# Nanobody mutations against a nucleoside phosphorylase domain-containing protein

The target is a nucleoside phosphorylase domain-containing protein from unclassified Candidatus Margulisiibacteriota.

Target sequence: MPKKILIAAALKIEIAPFCKHLNAKLVSSNKNLTVYQSTLENICVTIANFGVGNAFNKNLKQFDMQSIDAAFLIGMAGGLKTQQKIGDIAFPENIISVTTKNLSEVKHPSENFLYKLKTIRPAGNILCTNKIINNAEKKALAPDVDFVDMESYHFCNNCVTRDIPFLVIKALSDNLTTQFPKLEFLIGNPFKKDFWKSFFYFLKNPRELFWLWKMYKNMDKAVNANYKSVLAVIQELFAK

Starting nanobody, numbered sequentially: EVQLVESGGGLVQAGGSLRLSCVASGIILSEFLNAWYRQPPGNERDWVATILLERPSYADSVKGRFTVSRDNAKNTLYLQMNSLEPEDTATYYCWDFENSIWGQGTLVTVSS

Folding the sequences together gives this model.
Amino acid sequence: MPKKILIAAALKIEIAPFCKHLNAKLVSSNKNLTVYQSTLENICVTIANFGVGNAFNKNLKQFDMQSIDAAFLIGMAGGLKTQQKIGDIAFPENIISVTTKNLSEVKHPSENFLYKLKTIRPAGNILCTNKIINNAEKKALAPDVDFVDMESYHFCNNCVTRDIPFLVIKALSDNLTTQFPKLEFLIGNPFKKDFWKSFFYFLKNPRELFWLWKMYKNMDKAVNANYKSVLAVIQELFAK
Amino acid sequence: EVQLVESGGGLVQAGGSLRLSCVASGIILSEFLNAWYRQPPGNERDWVATILLERPSYADSVKGRFTVSRDNAKNTLYLQMNSLEPEDTATYYCWDFENSIWGQGTLVTVSS
């Protein structure tokens, strides 16, 4: 039987390199869930974005994972250490959430793959949270947390509950020193329906345009680095 | 209403000790991550100590002198401060990560 793999992410931009390079075919699409199918040698690859926040959790819980041999959570993460660079791989050993009350609730990548891996090894701690982390909070987290994301803990819980082997492999789209455009551009362009308002805003605020461009450049670098590392891991584990 | 209330601050001589308390009301204090910060006069708020689950971490300037702890049954976060120095003079704030809330602060003054 061919191996069947799920590649899961929150956002379409995070799965785009896989869809492009594997010539994936659209299977279904709705507001918060888009599913593609492809093959890589003798590996059947399902590629899906599940949305953000509650949508991610809801869609993942209802998603049919019967006959999936391995599931990969991919995408972008934030870094909390000064030595980290955009595009660095986040392959956490420990996955924690604000709801984690003790060490027994910490989640880990599936052990049954790790003895085969030679290219990269899991290391460090990822905190799964929906909150925007300000500079003061980053200082409190940095001694014990290497990465932050919004999906990892929920993904791991789902896989553990269903007895699905899994890995979490992300790439950094920001670090401790990354500057962002103002909050309104982080949650959406308030002027996107009005070209002239957007045009005049950036005429008055050229540094905001620079930071917006920088943000997209960082995201592009991260998703491509993520694609390369995840592909290498899949080939190491499942291809012959 | 939801709030964190610090207490235990005051004036102390260098070399002395104080124990700060932070009691949560209107919420259950996170069992996950809590921290202490301090704001020296005329300076920005800076990190002092974190307790993540059961693991404490400290800023270099206080390591070995300060101890953070949490009593979940009493819904209280503590900071034991020993061997106090004049440089420790600040308003101390507790913080709860899950609820993203700060306390009002308690002033600690360390005299020579």
């Amino acid at each position: 039987m061919p191996k069947k793999i799920l590649i899961a992410a929150a956002l379409k931009i995070e799965i785009a390199p896989f869809c492009k390079h594997l010539n994936a075919k659209l299977v279904s699409s709705n507001k918060n869930l888009t599913v593609y199918q492809s093959t890589l040698e003798n590996i059947c690859v399902t590629i899906a974005n599940f949305g953000v926040g509650n949508a991610f959790n809801k869609n993942l819980k209802q998603f049919d994972m019967q006959s999936i041999d391995a599931a990969f959570l991919i995408g972008m993460a934030g870094g909390l250490k000064t030595q980290q660079k955009i595009g660095d791989i986040a392959f956490p050993e420990n996955i924690i959430s604000v709801t984690t009350k003790n060490l027994s609730e910490v989640k880990h990548p599936s052990e049954n793959f790790l003895y085969k891996l030679k290219t990269i090894r899991p290391a460090g701690n990822i905190l799964c949270t929906n909150k925007i982390i300000n500079n003061a909070e980053k200082k409190a987290l940095a001694p014990d947390v290497d990465f932050v994301d919004m999906e990892s803990y929920h993904f791991c819980n789902n896989c553990v509950t269903r007895d699905i082997p899994f890995l979490v492999i992300k790439a950094l789209s920001d670090n401790l020193t990354t500057q962002f455009p103002k909050l309104e551009f982080l949650i959406g362009n308030p002027f996107k329906k009005d070209f002239w308002k957007s045009f005049f805003y950036f005429l008055k605020n050229p540094r905001e345009l620079f930071w917006l461009w920088k943000m997209y450049k960082n995201m592009d670098k991260a998703v491509n680095a993520n694609y390369k590392s995840v592909l290498a891991v899949i080939q190491e584990l499942f291809a012959k | 209403e939801v709030q964190l209330v610090e207490s235990g601050g005051g004036l102390v001589q260098a070399g002395g000790s104080l124990r700060l308390s932070c009691v949560a009301s209107g919420i259950i204090l996170s069992e996950f991550l809590n921290a202490w910060y301090r704001q020296p006069p005329g300076n920005e708020r800076d990190w002092v100590a974190t307790i993540l689950l059961e693991r404490p971490s400290y800023a270099d300037s206080v390591k070995g002198r300060f101890t953070v702890s949490r009593d979940n049954a009493k819904n209280t976060l503590y900071l034991q401060m020993n061997s106090l120095e004049p440089e420790d003079t600040a308003t101390y704030y507790c913080w709860d990560f899950e609820n993203s809330i700060w306390g009002q602060g308690t002033l600690v003054t360390v005299s020579s």

All structures and binding effects described here are model predictions, not experimental findings.

## L33A/N99E

Compared with the starting sequence, the L33A/N99E mutant is predicted to bind better. In CDR1, Leu33 rests against target Leu141, which the smaller Ala only grazes, and CDR3 position 99 makes no lasting contact as Asn or Glu. Nearby, binder Thr50 settles against target Ala140, while binder Ser57 loses a hydrogen bond to target Asp144. The contacts do not clearly explain the gain. This mutant becomes the parent sequence.

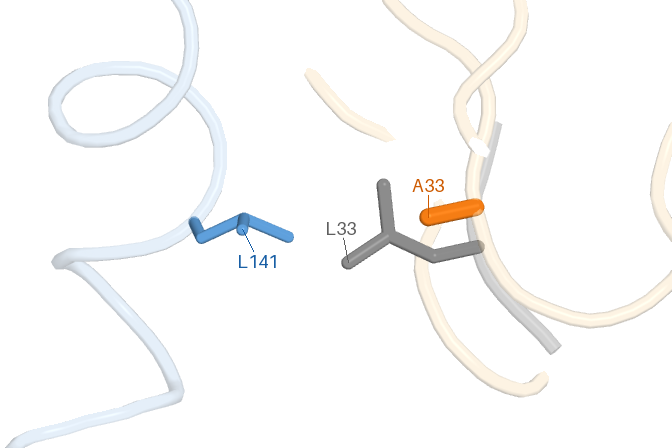
L33A beside target Leu141, with the old side chain in gray, the new one in orange and the target in blue. These views use one predicted model apiece and draw its polar contacts as dashes; the text counts only contacts that most of the models share.

## A33Y/F97D

Should the binder carry A33Y/F97D, its predicted affinity falls steeply, and no reliable pose emerges. The parent's Phe97, in CDR3, lies against target Val98, Leu127, Lys131, Ile133 and Leu141. Asp would put a charge into this largely hydrophobic patch, and Tyr33 might crowd target Leu141. Either could be responsible, and neither is kept.

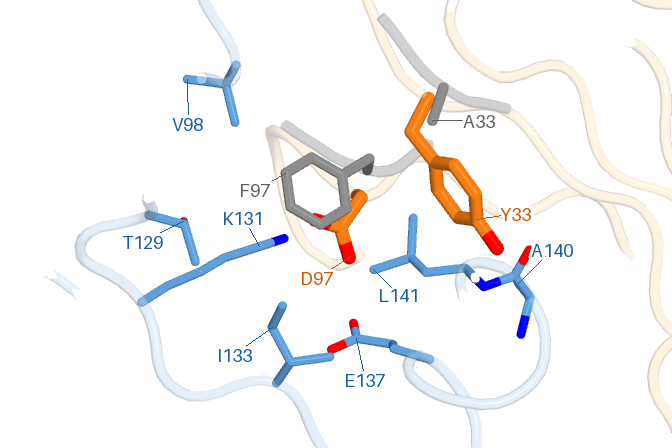
F97D and A33Y laid onto the parent's pose, near target Val98, Ile133 and Leu141.

## L52Y/L53F

L52Y/L53F leaves the modelled hold on the target looser. Both CDR2 aromatics reach further than the leucines: Tyr52 adds target Val145 to Asp144, and Phe53 adds target Ile96 to Thr100 and Lys101. However, binder Glu31 loses its salt bridge to target Lys101, and binder Trp95 its hydrogen bond to target Glu137. The added bulk may disturb these polar pairs, and the parent sequence stands.

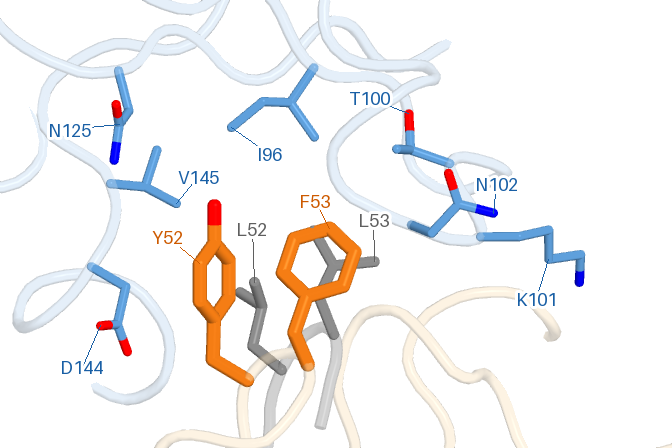
L52Y and L53F with target Ile96, Thr100, Lys101, Asp144 and Val145.

## W95R

Set against the parent sequence, W95R is predicted to bind far worse and has no dependable pose. Trp95 in CDR3 both leans on and hydrogen-bonds to Glu137 in a target helix. Arg could in principle pair with that carboxylate, but a flexible, charged chain apparently cannot replace the broad, rigid indole. Trp95 stays.

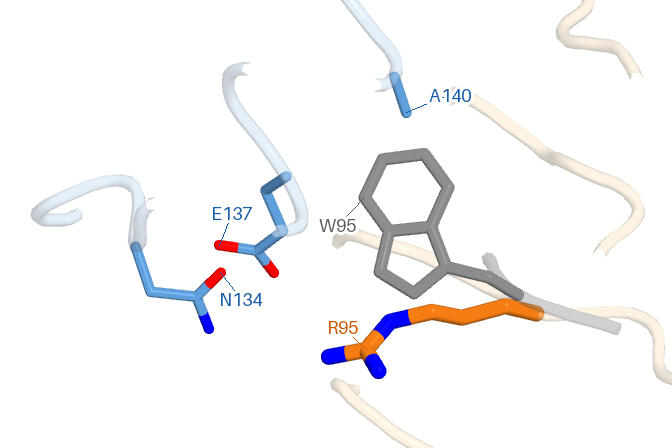
W95R near target Asn134, Glu137 and Ala140.

## L53M/S100R

With L53M/S100R, affinity is expected to hold about steady. Met53 keeps the leucine's contacts with target Thr100 and Lys101 and adds Ile96 and Asn102. In CDR3, Arg100 trades the serine's hydrogen bonds to target Lys131 and Glu137 for contact with Lys131, a salt bridge to Glu137 and a bond to the Ile132 backbone. The cost of ordering two flexible side chains may offset these additions. Neither is carried forward.

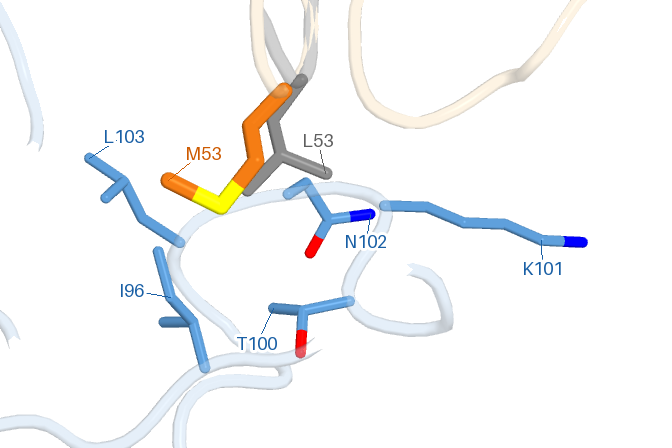
L53M with target Ile96 and the stretch from Thr100 to Leu103.

## F97M

F97M loosens the predicted grip. Met still reaches target Val98, Leu127 and Leu141, but it gives up Ile133 and Lys131, including the backbone hydrogen bond to the latter. Hydrophobicity alone seems insufficient here, as the flat ring spans more of the patch. Phe97 is retained.

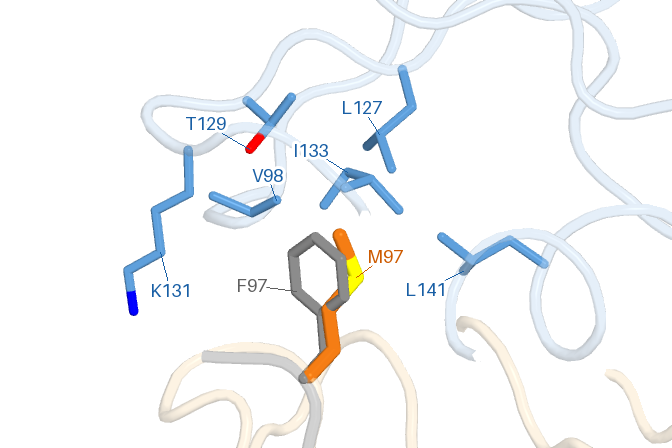
F97M among target Val98, Leu127, Lys131, Ile133 and Leu141.

## T50I/L52Y

The T50I/L52Y mutant is predicted to bind far worse than the parent sequence, with no trustworthy pose. Thr50 in CDR2 hydrogen-bonds to the backbone of target Ala140, and Ile has no hydroxyl to do so. Tyr52, replacing the leucine beside target Asp144, still allowed a pose in L52Y/L53F. That casts suspicion on Ile50, although it is not tested alone. Both are discarded.

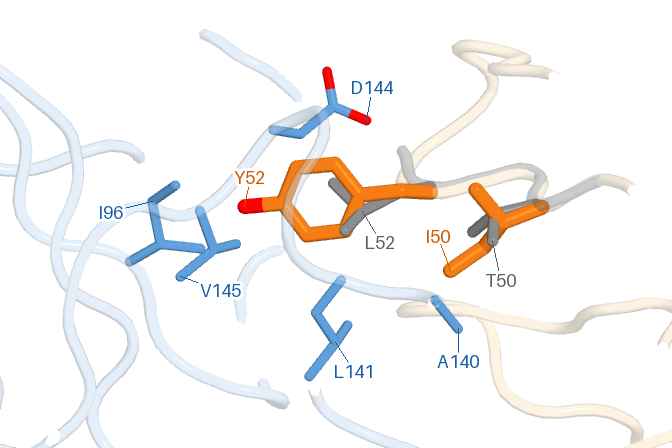
T50I and L52Y laid onto the parent's pose, near target Ala140, Leu141, Asp144 and Val145.

## L53R

Should the binder carry L53R, its predicted affinity rises. Leu53 sits against target Thr100 and Lys101, whereas Arg extends to target Leu103 and forms a salt bridge with Glu105. A long chain with a polar, charged tip probably suits this loop region better than a purely hydrophobic one. The mutant becomes the parent sequence.

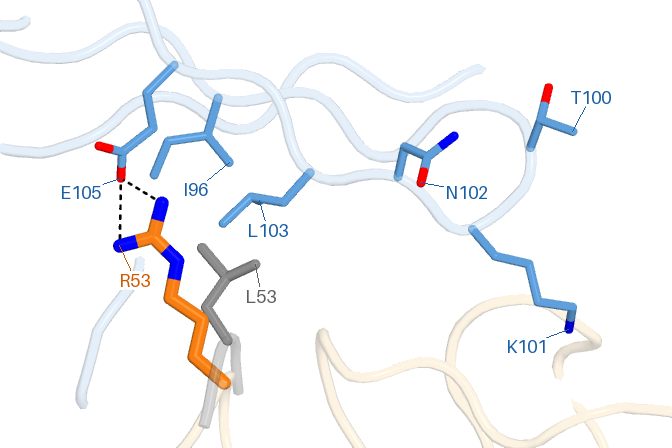
L53R with target Thr100, Lys101, Leu103 and Glu105.

## S100G

S100G leaves the modelled hold essentially as it was. In this parent, Ser100 only brushes target Lys131 and Glu137, and Gly does the same. The hydroxyl appears to contribute little, and the parent sequence is unchanged.

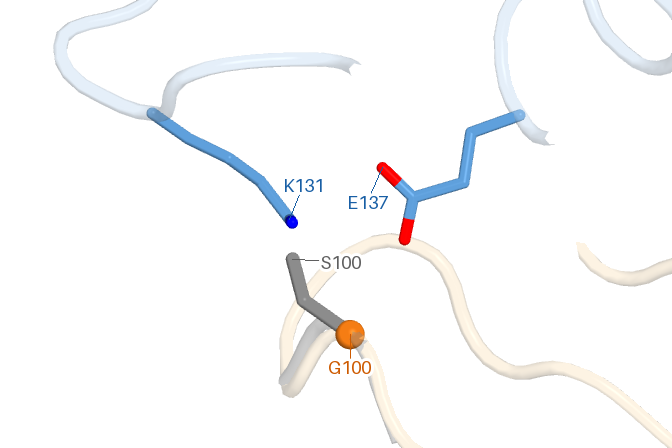
S100G beside target Lys131 and Glu137.

## S57E

Against the parent sequence, S57E is predicted to bind worse. CDR2 position 57 touches target Pro143 as either residue, and binder Ile28, Phe32 and Leu52 even gain contacts, so the contacts do not account for the loss. One possibility is that the new carboxylate sits unfavorably near target Asp144. Ser57 stays.

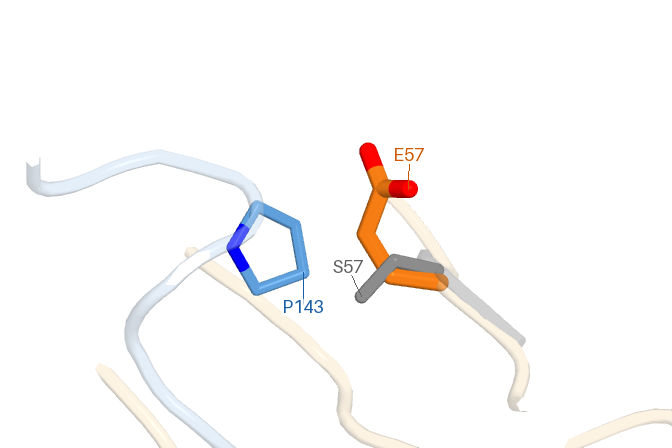
S57E next to target Pro143.

## F32L

With F32L, affinity is expected to drop sharply. Phe32 in CDR1 covers target Ile96, Val98, Leu103 and Leu127, while Leu keeps no stable contact. Binder Phe97 also loses target Leu127, and the backbone hydrogen bond to target Lys131 shifts from binder Glu98 to Phe97. The two phenylalanines seem to form one hydrophobic cluster that Leu is too small to complete. The mutation is dropped.

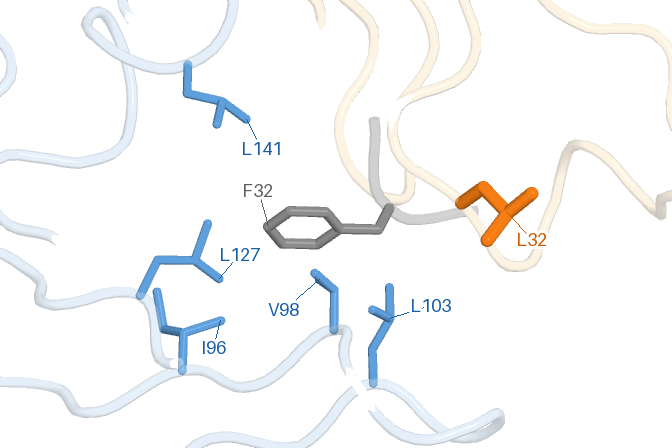
F32L facing target Ile96, Val98, Leu103, Leu127 and Leu141.

## E98Q

E98Q leaves the predicted grip about the same. Glu98 in CDR3 touches target Val98 and makes a backbone hydrogen bond to target Lys131. Gln instead meets target Thr100 and bonds to the backbone of target Thr99. The exchange looks even, suggesting that a negative charge is not essential here. The parent sequence remains.

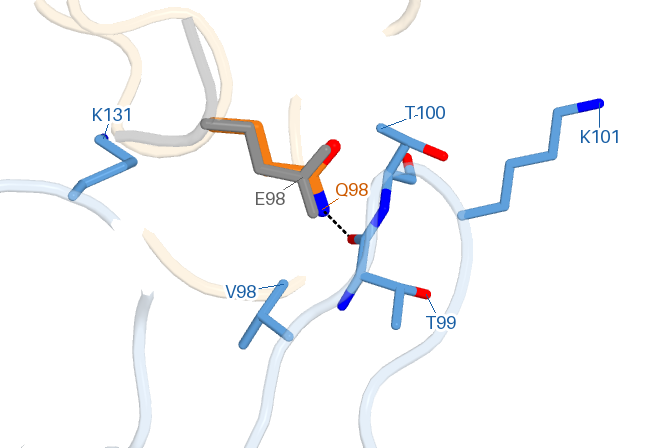
E98Q with target Val98, Thr99, Thr100 and Lys131.

## E98D/E99Y

The E98D/E99Y mutant is predicted to bind better than the parent sequence. Asp98 only grazes target Lys131, and Tyr99 makes no lasting contact where Glu had a marginal one. The backbone hydrogen bond to Lys131 passes from binder position 98 to Phe97, while binder Phe32 loses target Ile96. A better-seated CDR3 is conceivable, but the contacts offer no clear explanation and neither mutation is isolated. Both enter the parent sequence.

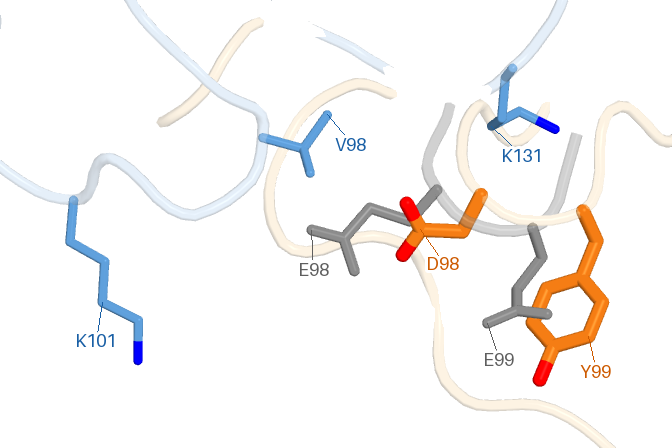
E98D and E99Y near target Val98, Lys101 and Lys131.

## R55K/S100D

Should the binder carry R55K/S100D, its predicted affinity falls a long way. In CDR2, Lys55 preserves the arginine's salt bridge to target Asp144. Asp100, however, replaces a serine that in this parent hydrogen-bonds to target Lys131 and Glu137, and it brings a negative charge close to Glu137. Binder Tyr37 also loses its bond to the target Ala140 backbone. Repulsion is the likelier cause, though Lys55 may contribute. Neither is kept.

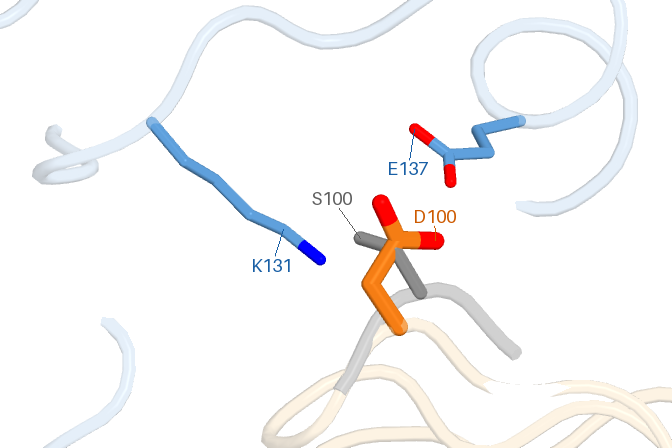
S100D with target Lys131 and Glu137.

## R55I/D98I

R55I/D98I leaves the modelled hold much looser. Ile55 forfeits the salt bridge to target Asp144, while Ile98 gains contact with target Val98, Thr99 and Thr100. Binder Arg53 swaps its bond to the target Val98 backbone for a salt bridge to Glu105, and the links from binder Glu31 to target Lys101 and binder Tyr37 to target Ala140 disappear. The new contacts apparently fail to repay the lost polar ones, and the parent sequence stands.

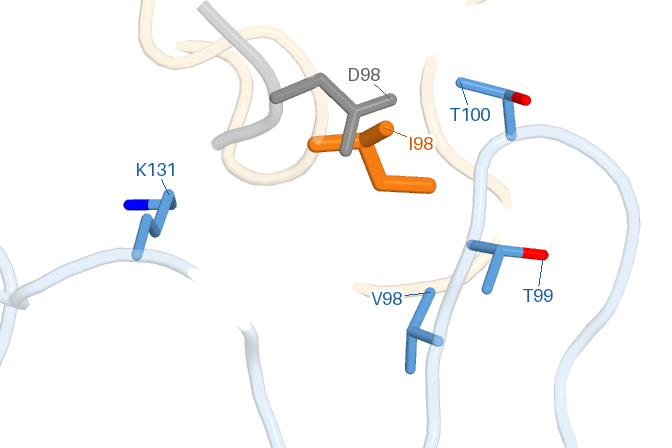
D98I with target Val98, Thr99, Thr100 and Lys131.

## F97Q

Compared with the parent sequence, F97Q is predicted to bind far worse. Of the phenylalanine's partners, Gln keeps only target Val98, and the hydrogen bonds from binder positions 97 and 100 to target Lys131 are gone. A polar amide probably suits this hydrophobic patch even less than Met does. Phe97 stays.

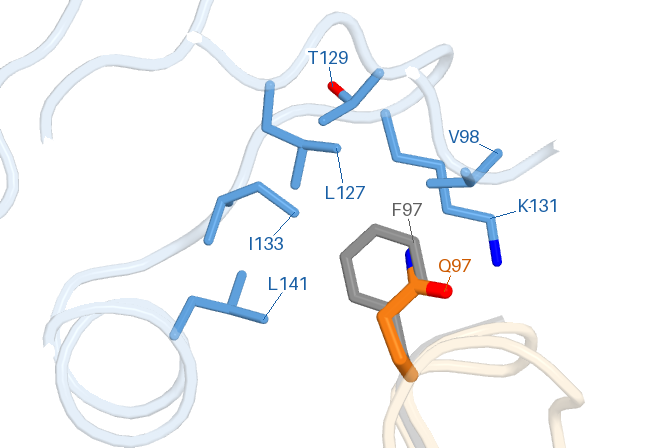
F97Q among target Val98, Leu127, Lys131, Ile133 and Leu141.

## N34V/L52I

With N34V/L52I, predicted affinity holds roughly steady. CDR1 position 34 has no stable target contact as either residue, and Ile52 keeps target Asp144 while adding Leu141. Binder Glu31 loses its salt bridge to target Lys101, and Arg53 its bond to the target Val98 backbone. Gains and losses may cancel, and neither mutation is adopted.

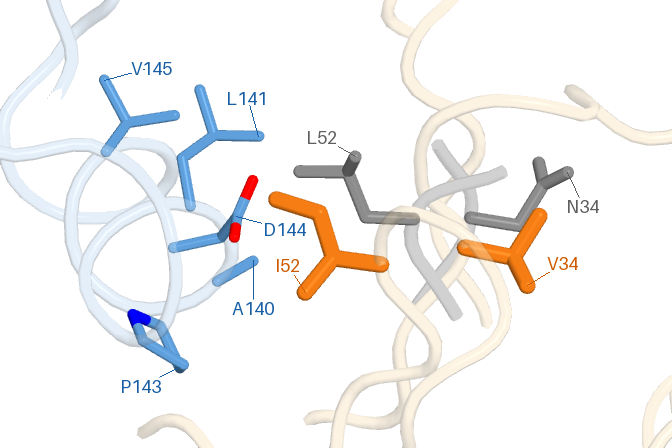
N34V and L52I, with target Ala140, Leu141 and Asp144.

## Final design

The best design is the E98D/E99Y mutant, which carries L33A/L53R/E98D/N99Y relative to the start. It is predicted to bind far better than the starting nanobody, with a confidently modelled interface.

Final sequence: EVQLVESGGGLVQAGGSLRLSCVASGIILSEFANAWYRQPPGNERDWVATILRERPSYADSVKGRFTVSRDNAKNTLYLQMNSLEPEDTATYYCWDFDYSIWGQGTLVTVSS

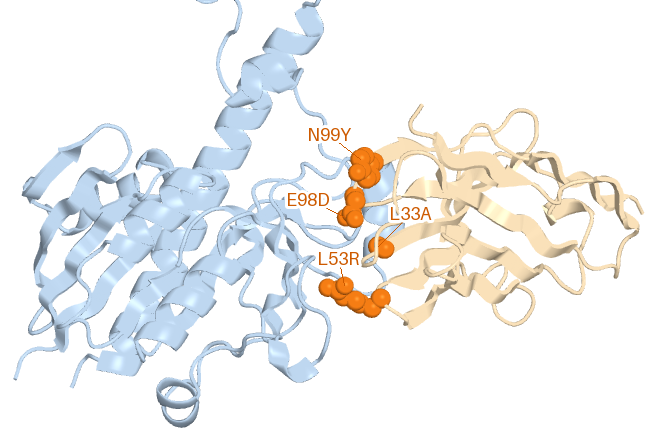
The final complex, with the target in pale blue, the binder in pale orange and side chains that differ from the start as orange spheres.

## What the target favors

The predictions favor aromatic rings at binder positions 32 and 97, covering the hydrophobic patch around target Val98 and Leu127, and Trp95 against target Glu137 and Ala140. Every replacement tried at these positions lowers predicted affinity, even hydrophobic Leu32 and Met97.

Along the target helix from Ala136 to Leu141, the models retain backbone hydrogen bonds from binder Tyr37 and Thr50, with framework Trp47 lying alongside. Salt bridges join binder Glu31 to target Lys101, binder Asp46 to target Lys139 and binder Arg55 to target Asp144. Position 53 favors Arg, which can reach target Glu105 or, as in the final model, bond to the backbone of target Val98 and Thr100. Ala33, Asp98 and Tyr99 are carried along from paired mutations, so their individual value is unknown.

The predictions argue against Glu at binder position 57. On evidence from paired mutations only, they also disfavor Asp100 beside target Glu137, Tyr52, and Ile at position 50 or 55. Several mutants add contacts yet are predicted to bind worse, so extra surface is best sought where it leaves the aromatic core and the polar pairs intact.